The surface this binder covers on deoxyribose-phosphate aldolase, from a Clostridiales bacterium, takes in two exposed strand edges and the helices and loops around them. The target sequence may represent only part of the enzyme.

Target: MTIQDILARCDHTLLRVDAAGAEIRSLCDQAINYGCASVCIPPCHVAGAKRYVGDRMKICTVAGFPNGYNTSGIKAAEAADAIANGADEVDMVINIAMVKDGVWGDVAADIAAVRKATAGYLLKVIIECCLLEEEEKRRLCRIR

Starting minibinder, 70 residues: METLMEKFIKFLEENLDEIKKLLKKEKSAVIIVDEEGKVYYEYKEKEDDGLEIVAVSRKKYSSSQVIKLR

Here is the predicted structure of the unmutated complex.
Amino acid sequence: MTIQDILARCDHTLLRVDAAGAEIRSLCDQAINYGCASVCIPPCHVAGAKRYVGDRMKICTVAGFPNGYNTSGIKAAEAADAIANGADEVDMVINIAMVKDGVWGDVAADIAAVRKATAGYLLKVIIECCLLEEEEKRRLCRIR
Amino acid sequence: METLMEKFIKFLEENLDEIKKLLKKEKSAVIIVDEEGKVYYEYKEKEDDGLEIVAVSRKKYSSSQVIKLR
Repeated sequence: MTIQDILARCDHTLLRVDAAGAEIRSLCDQAINYGCASVCIPPCHVAGAKRYVGDRMKICTVAGFPNGYNTSGIKAAEAADAIANGADEVDMVINIAMVKDGVWGDVAADIAAVRKATAGYLLKVIIECCLLEEEEKRRLCRIR
Repeated sequence: METLMEKFIKFLEENLDEIKKLLKKEKSAVIIVDEEGKVYYEYKEKEDDGLEIVAVSRKKYSSSQVIKLR
């Protein structure tokens, strides 16, 4: 496994709330130059970034980011819209409050709603490691 | 000034054998490098249908430019 093989597994990420289009294009240029797996960018930049990179780089974006307490229908709509705008991958944030309430069926339903909206595409589920106990993190890794 | 990608490559070069062992042994490892060059080790689960579970800090992920090794 070479450095190049490792770089090909990297998501080059810029999710700062004030990231301008020029910064997104610079991120894309770096990702293409180094052979990254994707760029991960705010939803509002997806269409512009897709036009800029074409097939040279995969586009990842977010749904329910960063707080995760958006309703499941809204997260699913965000994810579907991102794919329609050219995203290849979606990162969603779980509902942390549902985890704290121990309503694991609802946590699973939230993920399932977004999974359905992203069928055929890579979906990453972001769990907030600094707000969760180890047992909660383990339970989330087993949730289906 | 050194870019985030240049810092990340230096980190990989200095730790290549350890990273290779981690990636070979740990199918669920995620490595995050921030703009200051600080490294965080996280974990993920891979699923057959393109679903991955990723444990990260939203603050680090949302407040700076980062590189996530999947």

The binder's first helix lies against the target's N-terminal region, its third strand pairs with target Leu123 to Ile127, and its last strand runs beside target Arg9 to Thr13. All structures and binding effects here are computed, not measured. Each variant is compared with the baseline, the best design so far.

## Variant 1: Met5Phe/Tyr61Met

Binder Met5, in the first helix, touches target His12 and Tyr34. Binder Tyr61, in the second, lies against target Thr13, Leu15, Phe65 and Ile126 and hydrogen-bonds to Asp91. Against the target, Met5Phe/Tyr61Met is predicted to make for an essentially unchanged binder. Phe5 additionally reaches target Leu7, Gln30 and Cys36, while Met61 gives up Thr13 and Asp91. The effects may cancel or both be small; the baseline stays.

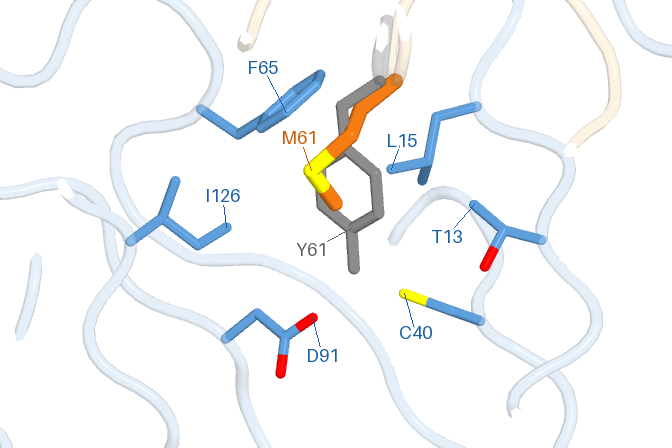
Tyr61Met near target Leu15, Phe65, Asp91 and Ile126, with the old side chain gray, the new one orange and target residues blue. Throughout, dashed lines are the polar contacts of just the one model drawn; the text goes by what most predictions agree on, which may be fewer bonds.

## Variant 2: Met5Phe

Here the methionine beside target His12 and Tyr34 is replaced alone. Should Met5Phe be made, recognition of the target is expected to continue about unaltered. The ring makes the same extra contacts, while a few elsewhere lapse. More contact evidently need not help, and Tyr61Met was probably near neutral too. The baseline stands.

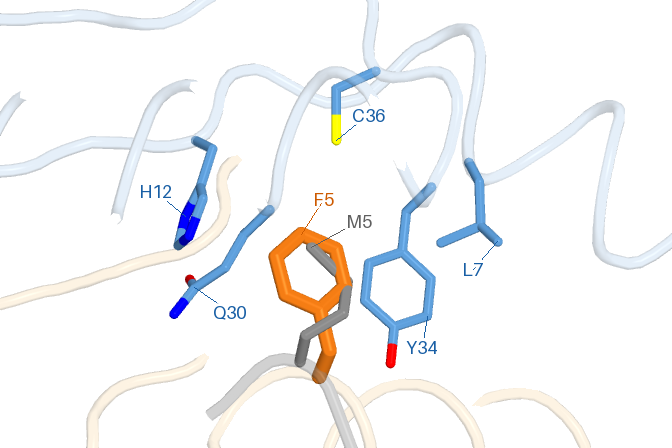
Met5Phe among target Leu7, His12, Gln30, Tyr34 and Cys36.

## Variant 3: Glu42Asn/Lys68Val

Binder Glu42, in the second strand, only grazes target Cys129. Binder Lys68, in the last strand, forms a salt bridge with target Asp11 but sits near Lys124. The complex bearing Glu42Asn/Lys68Val is predicted to be tighter than the baseline's. Asn42 remains peripheral, and Val68 keeps the backbone pairing with target Asp11. Removing a charge repulsion and adding a strand-favoring residue may outweigh the lost salt bridge, though neither mutation is isolated. Both carry forward.

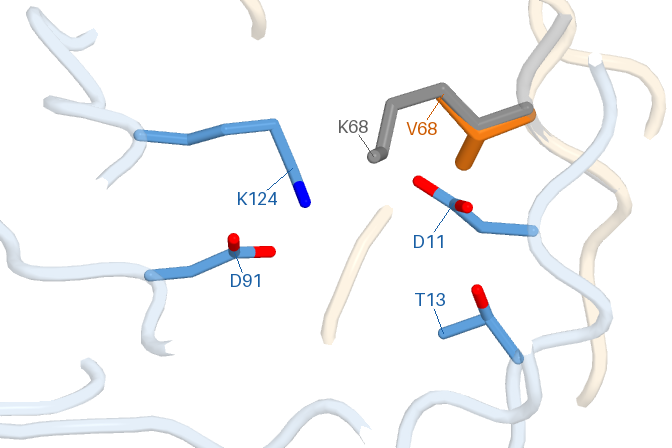
Lys68Val with target Asp11, Thr13, Asp91 and Lys124.

## Variant 4: Arg58Phe/Ile67Thr

Binder Arg58, in the second helix, hydrogen-bonds to the backbone of target Pro66 and forms a salt bridge with Glu128. Binder Ile67, in the last strand, touches target Cys10 and His12. Against the baseline, Arg58Phe/Ile67Thr is predicted to leave a poorer binder. Phe58 trades the salt bridge for target Val93, Ile126 and Ile127, and Thr67 hydrogen-bonds to His12. The ring may be too bulky, or the hydroxyl ill suited beside target Cys10. Neither is kept.

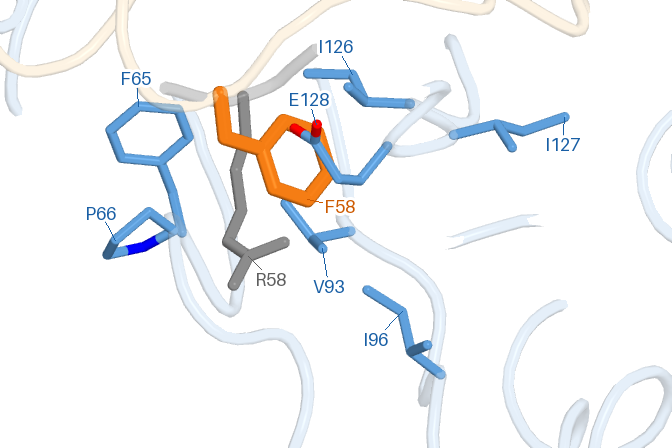
Arg58Phe among target Pro66, Val93, Ile126, Ile127 and Glu128.

## Variant 5: Val54Leu/Ile67Val

Binder Val54, in the third strand, rests against target Lys124 and pairs with Val125 and Ile127, while binder Ile67 meets target Cys10 and His12. Against the target, Val54Leu/Ile67Val makes for a better binder in the prediction. Leu54 keeps the same partners, and Val67 retains only Cys10. The contacts do not explain the gain, though both side chains stay nonpolar and may simply fit better. Both join the baseline.

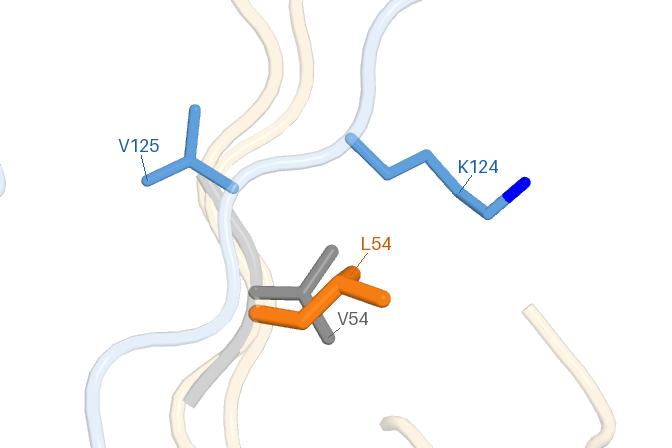
Val54Leu beside target Lys124 and Val125.

## Variant 6: Phe8Ile

Binder Phe8 extends from the first helix to target Leu7 and Cys10. Should Phe8Ile be made, recognition is expected to deteriorate. Ile8 loses Cys10 and only brushes Leu7, and new contacts by other binder residues do not compensate. A shorter, branched side chain apparently cannot fill the ring's space, so Phe8 stays.

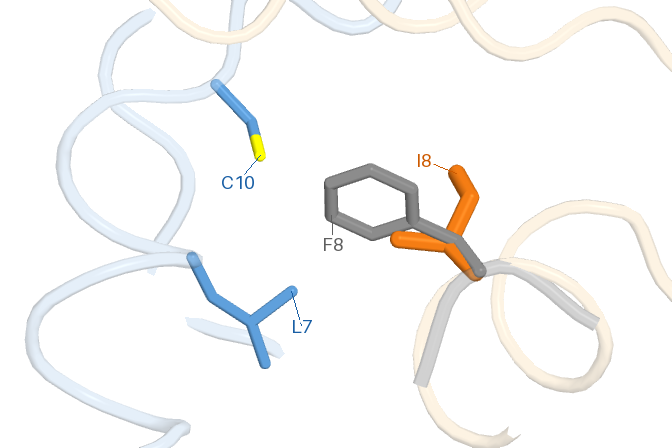
Phe8Ile with target Leu7 and Cys10.

## Variant 7: Leu54Ala/Val56Ile

Binder Leu54 lies along target Lys124. Binder Val56, just past the third strand, touches target Ile126 and makes a backbone hydrogen bond with Cys129. The complex bearing Leu54Ala/Val56Ile is predicted to be looser than the baseline's. Ala54 keeps the strand pairing but no longer reaches Lys124, and Ile56 loses the bond to Cys129. Either loss could be responsible, and both mutations are dropped.

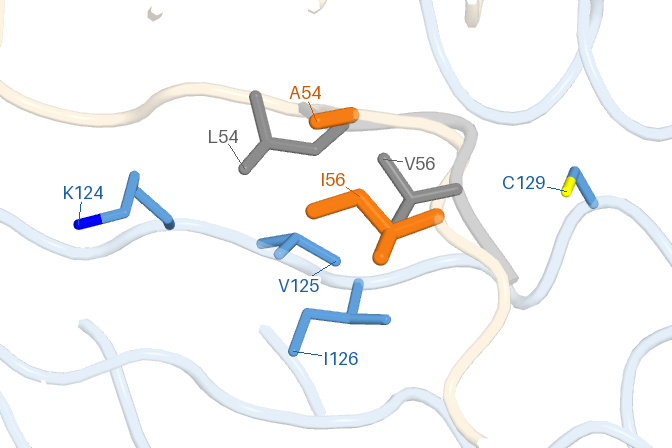
Leu54Ala/Val56Ile with target Lys124, Val125, Ile126 and Cys129.

## Variant 8: Leu4Tyr/Asp49Tyr

Binder Leu4, early in the first helix, skims target His12. Binder Asp49, in the turn before the third strand, hydrogen-bonds through its backbone to target Arg115. Against the baseline, Leu4Tyr/Asp49Tyr is predicted to leave a far poorer binder. Tyr4 settles against His12, while Tyr49 leaves Arg115 for Arg144, and binder Glu52 and Val56 lose their packing. A disturbed turn could explain this, but the blame cannot be divided. The baseline stays.

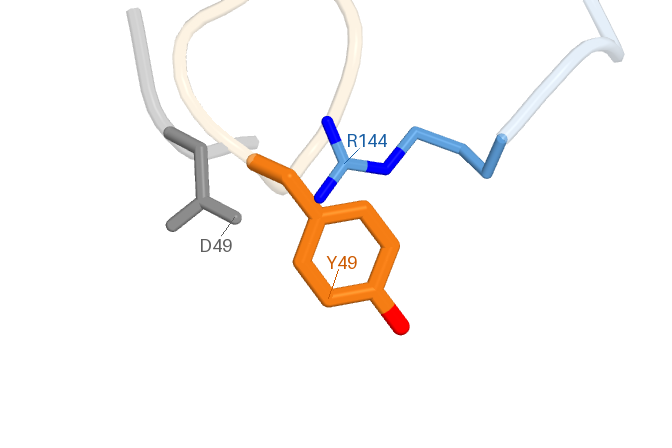
Asp49Tyr near target Arg144, with the old binder laid onto the new pose.

## Variant 9: Leu51Pro/Val67Thr

Binder Leu51 opens the third strand against target Leu123 and Val125, and binder Val67 touches target Cys10. Against the target, Leu51Pro/Val67Thr is predicted to make for a much worse binder. Pro51 keeps those neighbors, but the preceding turn loses its hydrogen bonds to target Arg115 and Leu123, plausibly because proline restricts the backbone. Thr67 again bonds to target His12 and may share the blame. Neither carries forward.

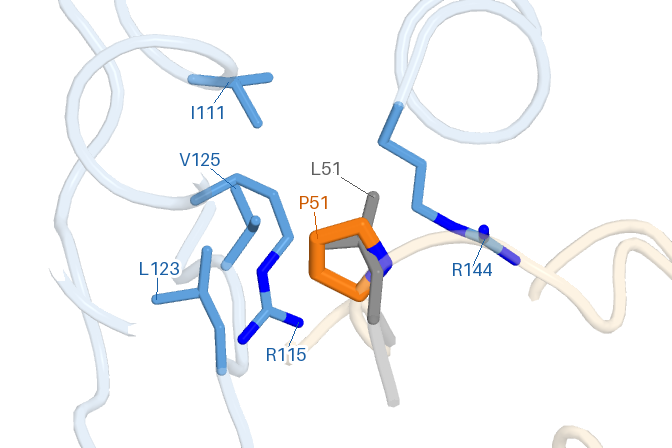
Leu51Pro among target Arg115, Leu123, Val125 and Arg144.

## Variant 10: Asn42Ile/Arg70Leu

Binder Asn42 hardly reaches target Cys129. The terminal Arg70 forms salt bridges with target Asp11 and Glu89 and pairs with the backbone of Arg9. Should Asn42Ile/Arg70Leu be made, recognition is expected to deteriorate sharply. Ile42 stays marginal, while Leu70 merely leans on Arg9, and the pairing of binder Val66 with target Thr13 also goes. The arginine probably anchors the last strand, although it is not tested alone. Both mutations are discarded.

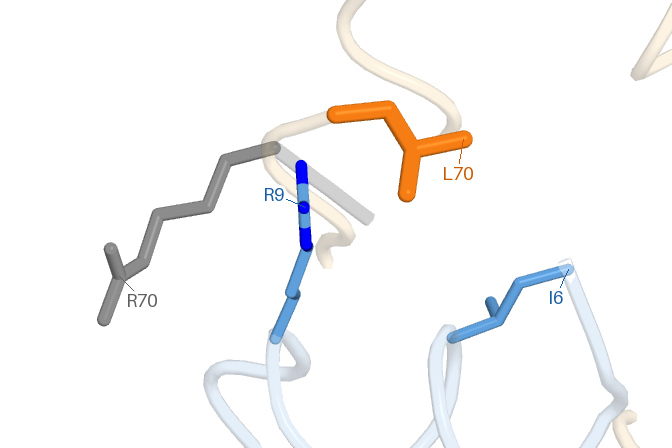
Arg70Leu near target Ile6 and Arg9, with the old binder laid onto the new pose.

## Variant 11: Leu54Lys/Val67Lys

Binder Leu54 and Val67 present nonpolar side chains to target Lys124 and Cys10, respectively. The complex bearing Leu54Lys/Val67Lys is predicted to be far looser than the baseline's. Lys54 gains a salt bridge with target Asp91 but brings its charge close to Lys124. Lys67 lies against target Cys10 and His12, and binder Phe8 loses Cys10. Repulsion and the cost of burying charge probably outweigh the new bridge. The baseline holds.

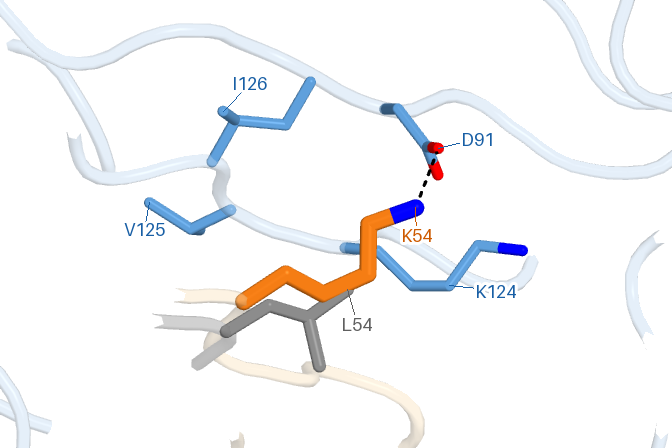
Leu54Lys with target Asp91, Lys124, Val125 and Ile126.

## Variant 12: Arg58Ala

Binder Arg58 still engages the backbone of target Pro66 and the carboxylate of Glu128. Against the baseline, Arg58Ala is predicted to leave a better binder. Ala58 loses those side-chain bonds, but nestles against target Phe65 and Pro66 and keeps its backbone hydrogen bond to Glu128. A small, helix-favoring residue may seat the helix more comfortably, which also fits the setback with Phe58. This becomes the baseline.

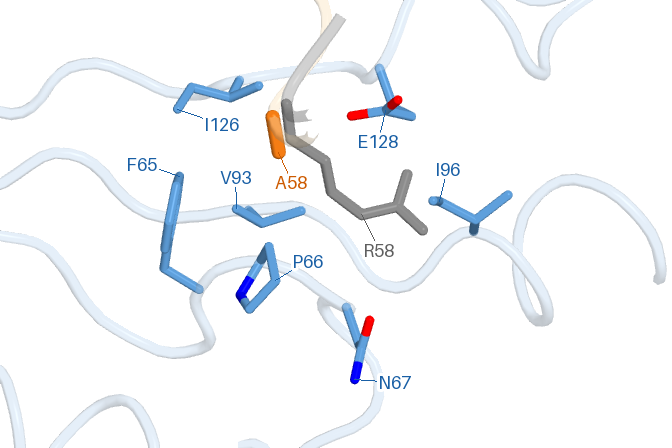
Arg58Ala with target Phe65, Pro66, Asn67 and Glu128.

## Variant 13: Phe8Tyr

This mutation adds a hydroxyl to the binder ring that contacts target Leu7 and Cys10. Against the target, Phe8Tyr is predicted to make for a worse binder. Tyr8 keeps both contacts, but its hydroxyl finds no hydrogen-bond partner on the target. Together with Phe8Ile, this suggests a site that needs both the ring's reach and a nonpolar tip. Phe8 is retained.

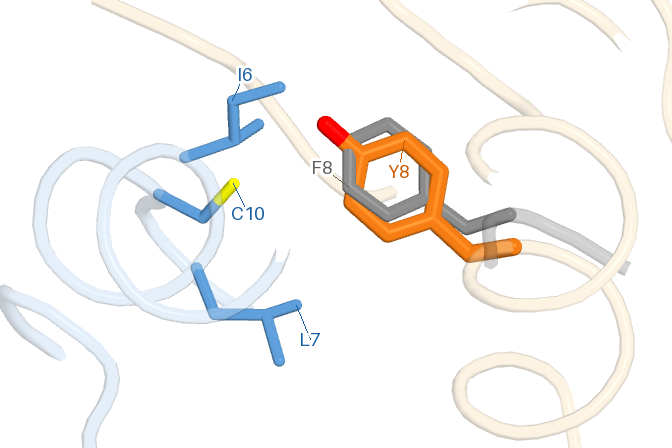
Phe8Tyr with target Ile6, Leu7 and Cys10.

## Variant 14: Lys46Thr/Gln65Tyr

Binder Lys46, in the second strand, has no persistent target contact. Binder Gln65, just before the last strand, hydrogen-bonds to target His12 and touches Leu14 and Leu27. Should Lys46Thr/Gln65Tyr be made, recognition is expected to deteriorate greatly. Thr46 also stays clear of the target, while Tyr65 retains only Leu14. A poorly fitting ring is the likelier cause, though an effect of Thr46 on the fold remains possible. Neither is kept.

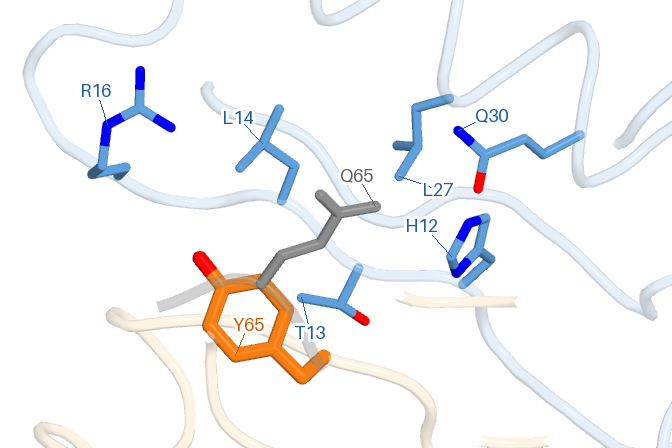
Gln65Tyr among target His12, Leu14 and Leu27.

## Variant 15: Glu52Leu/Val56Lys

Binder Glu52, in the third strand, touches target Leu122, and binder Val56 rests on target Ile126. The complex bearing Glu52Leu/Val56Lys is predicted to be looser than the baseline's. The backbone pairing survives, Leu52 adds contact with target Lys124, and Lys56 forms a salt bridge with Asp91. Burying lysine beside Ile126 may cost more than the bridge returns, or the glutamate may be missed near Lys124. Both are set aside.

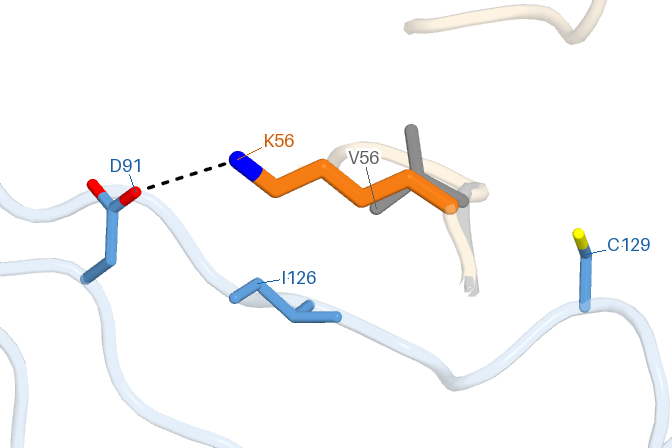
Val56Lys with target Asp91, Ile126 and Cys129.

## Variant 16: Asn42Arg

Binder Asn42 sits at the fringe, just within reach of target Cys129. Against the baseline, Asn42Arg is predicted to leave a poorer binder. Arg42 makes fuller contact with Cys129 but gains no charged partner. The contacts offer no clear explanation, although a long, charged side chain may be awkward here. Asn42 stays.

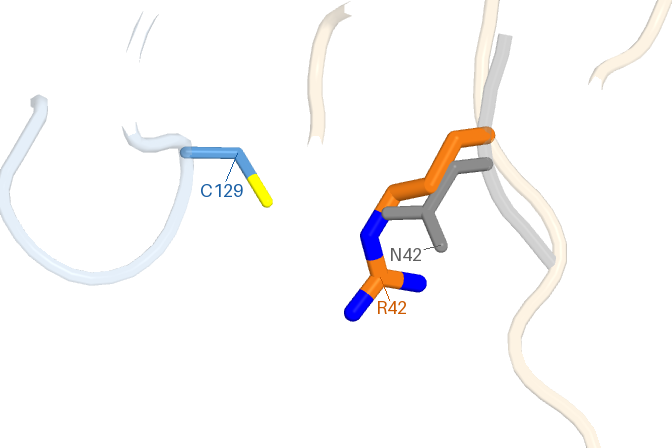
Asn42Arg beside target Cys129.

## Variant 17: Gly50Asn/Tyr61Met

Binder Gly50, in the turn, makes backbone hydrogen bonds with target Arg115 and Leu123. Binder Tyr61 lies against target Leu15, Phe65 and Ile126. Against the target, Gly50Asn/Tyr61Met is predicted to make for a better binder. Asn50 keeps the Leu123 pairing and reaches target Tyr121, while Arg115 exchanges its backbone bonds for a salt bridge with binder Asp48. Met61 makes only glancing contacts. Asparagine tolerates many glycine-like turn conformations, and Tyr61Met looked neutral earlier, so the turn is the likelier, though unproven, source of the gain. Both carry forward.

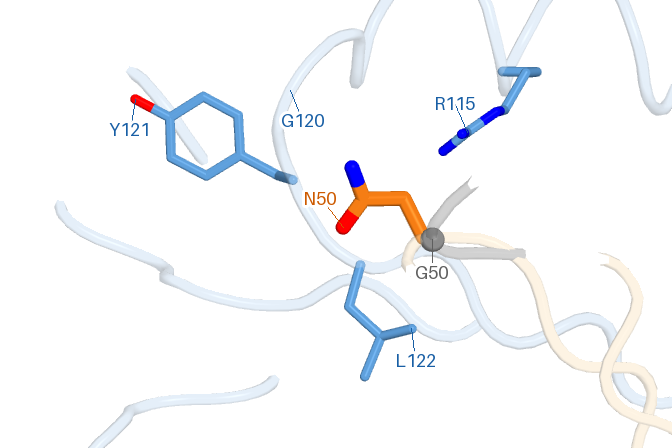
Gly50Asn with target Arg115, Gly120, Tyr121 and Leu122.

## Variant 18: Met5Phe/Val66Thr

Binder Met5 touches target His12 and Tyr34, and binder Val66, in the last strand, meets target Thr13 through both backbone and side chain. Should Met5Phe/Val66Thr be made, recognition is expected to deteriorate. Phe5 again adds target Leu7 and Cys36, while Thr66 keeps only the backbone pairing. Since Met5Phe was neutral on an earlier baseline, suspicion falls on exchanging valine's methyl for a hydroxyl. Neither is adopted.

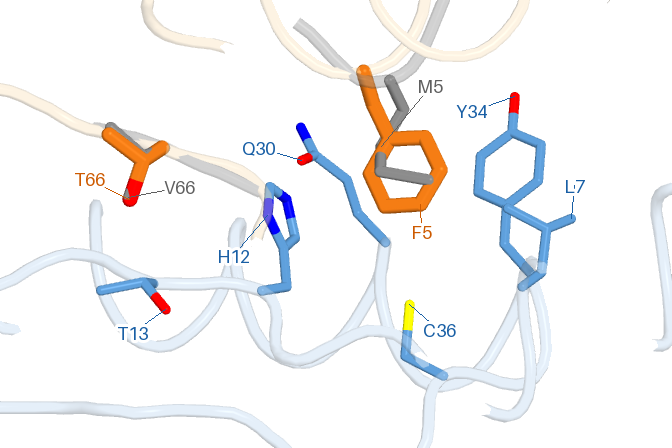
Met5Phe/Val66Thr with target Leu7, His12, Thr13, Tyr34 and Cys36.

## Variant 19: Leu4Lys/Leu16Lys

In the binder's first helix, Leu4 now rests against target His12 and Leu16 against target Ile3. The complex bearing Leu4Lys/Leu16Lys is predicted to be much looser than the baseline's. Both lysines make only faint contact, and binder Leu69 loses target Cys10. Charge on this largely nonpolar helix face probably weakens its packing, though the two positions are not separated. The baseline stays.

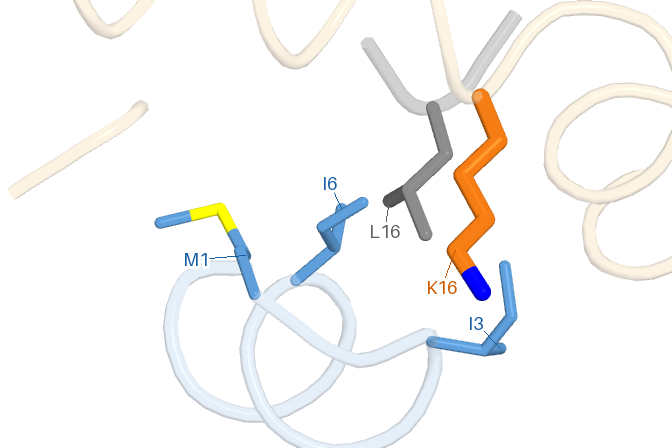
Leu16Lys near target Met1, Ile3 and Ile6.

## What the target wants

The best design is variant 17, carrying Glu42Asn/Gly50Asn/Val54Leu/Arg58Ala/Tyr61Met/Ile67Val/Lys68Val. It is predicted to bind far better than the starting design, with a confidently modelled interface.

Final design: METLMEKFIKFLEENLDEIKKLLKKEKSAVIIVDEEGKVYYNYKEKEDDNLEILAVSAKKMSSSQVVVLR

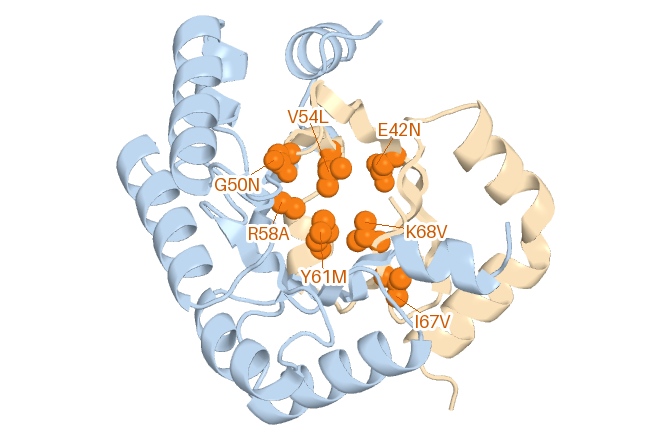
The whole final complex, with the target pale blue, the binder pale orange and side chains that differ from the start as orange spheres.

The predictions favor a binder that pairs with both target strand edges and covers their surroundings with nonpolar side chains. In the binder's third strand and just beyond, that means Leu51, Ile53, Leu54 and Val56, entered through a turn with Asn50 and with Asp48 facing target Arg115. In the last strand it means valines at 66 to 68, preceded by Gln65 and capped by Arg70 against target Asp11 and Glu89. The first helix is best with phenylalanine at 8 and leucines at 4 and 16, while position 5 accepts methionine or phenylalanine. Binder position 58 favors alanine against target Phe65 and Pro66, and 42 does better with asparagine than arginine.

The predictions disfavor isoleucine or tyrosine at binder position 8. With less certainty, because these mutations come in pairs, they also disfavor lysine on the nonpolar faces or near target Lys124, threonine at 66 or 67, proline at 51, rings at 49, 58 or 65, and the loss of Arg70. On this surface, good fit and intact backbone pairing appear to matter more than an added contact or salt bridge.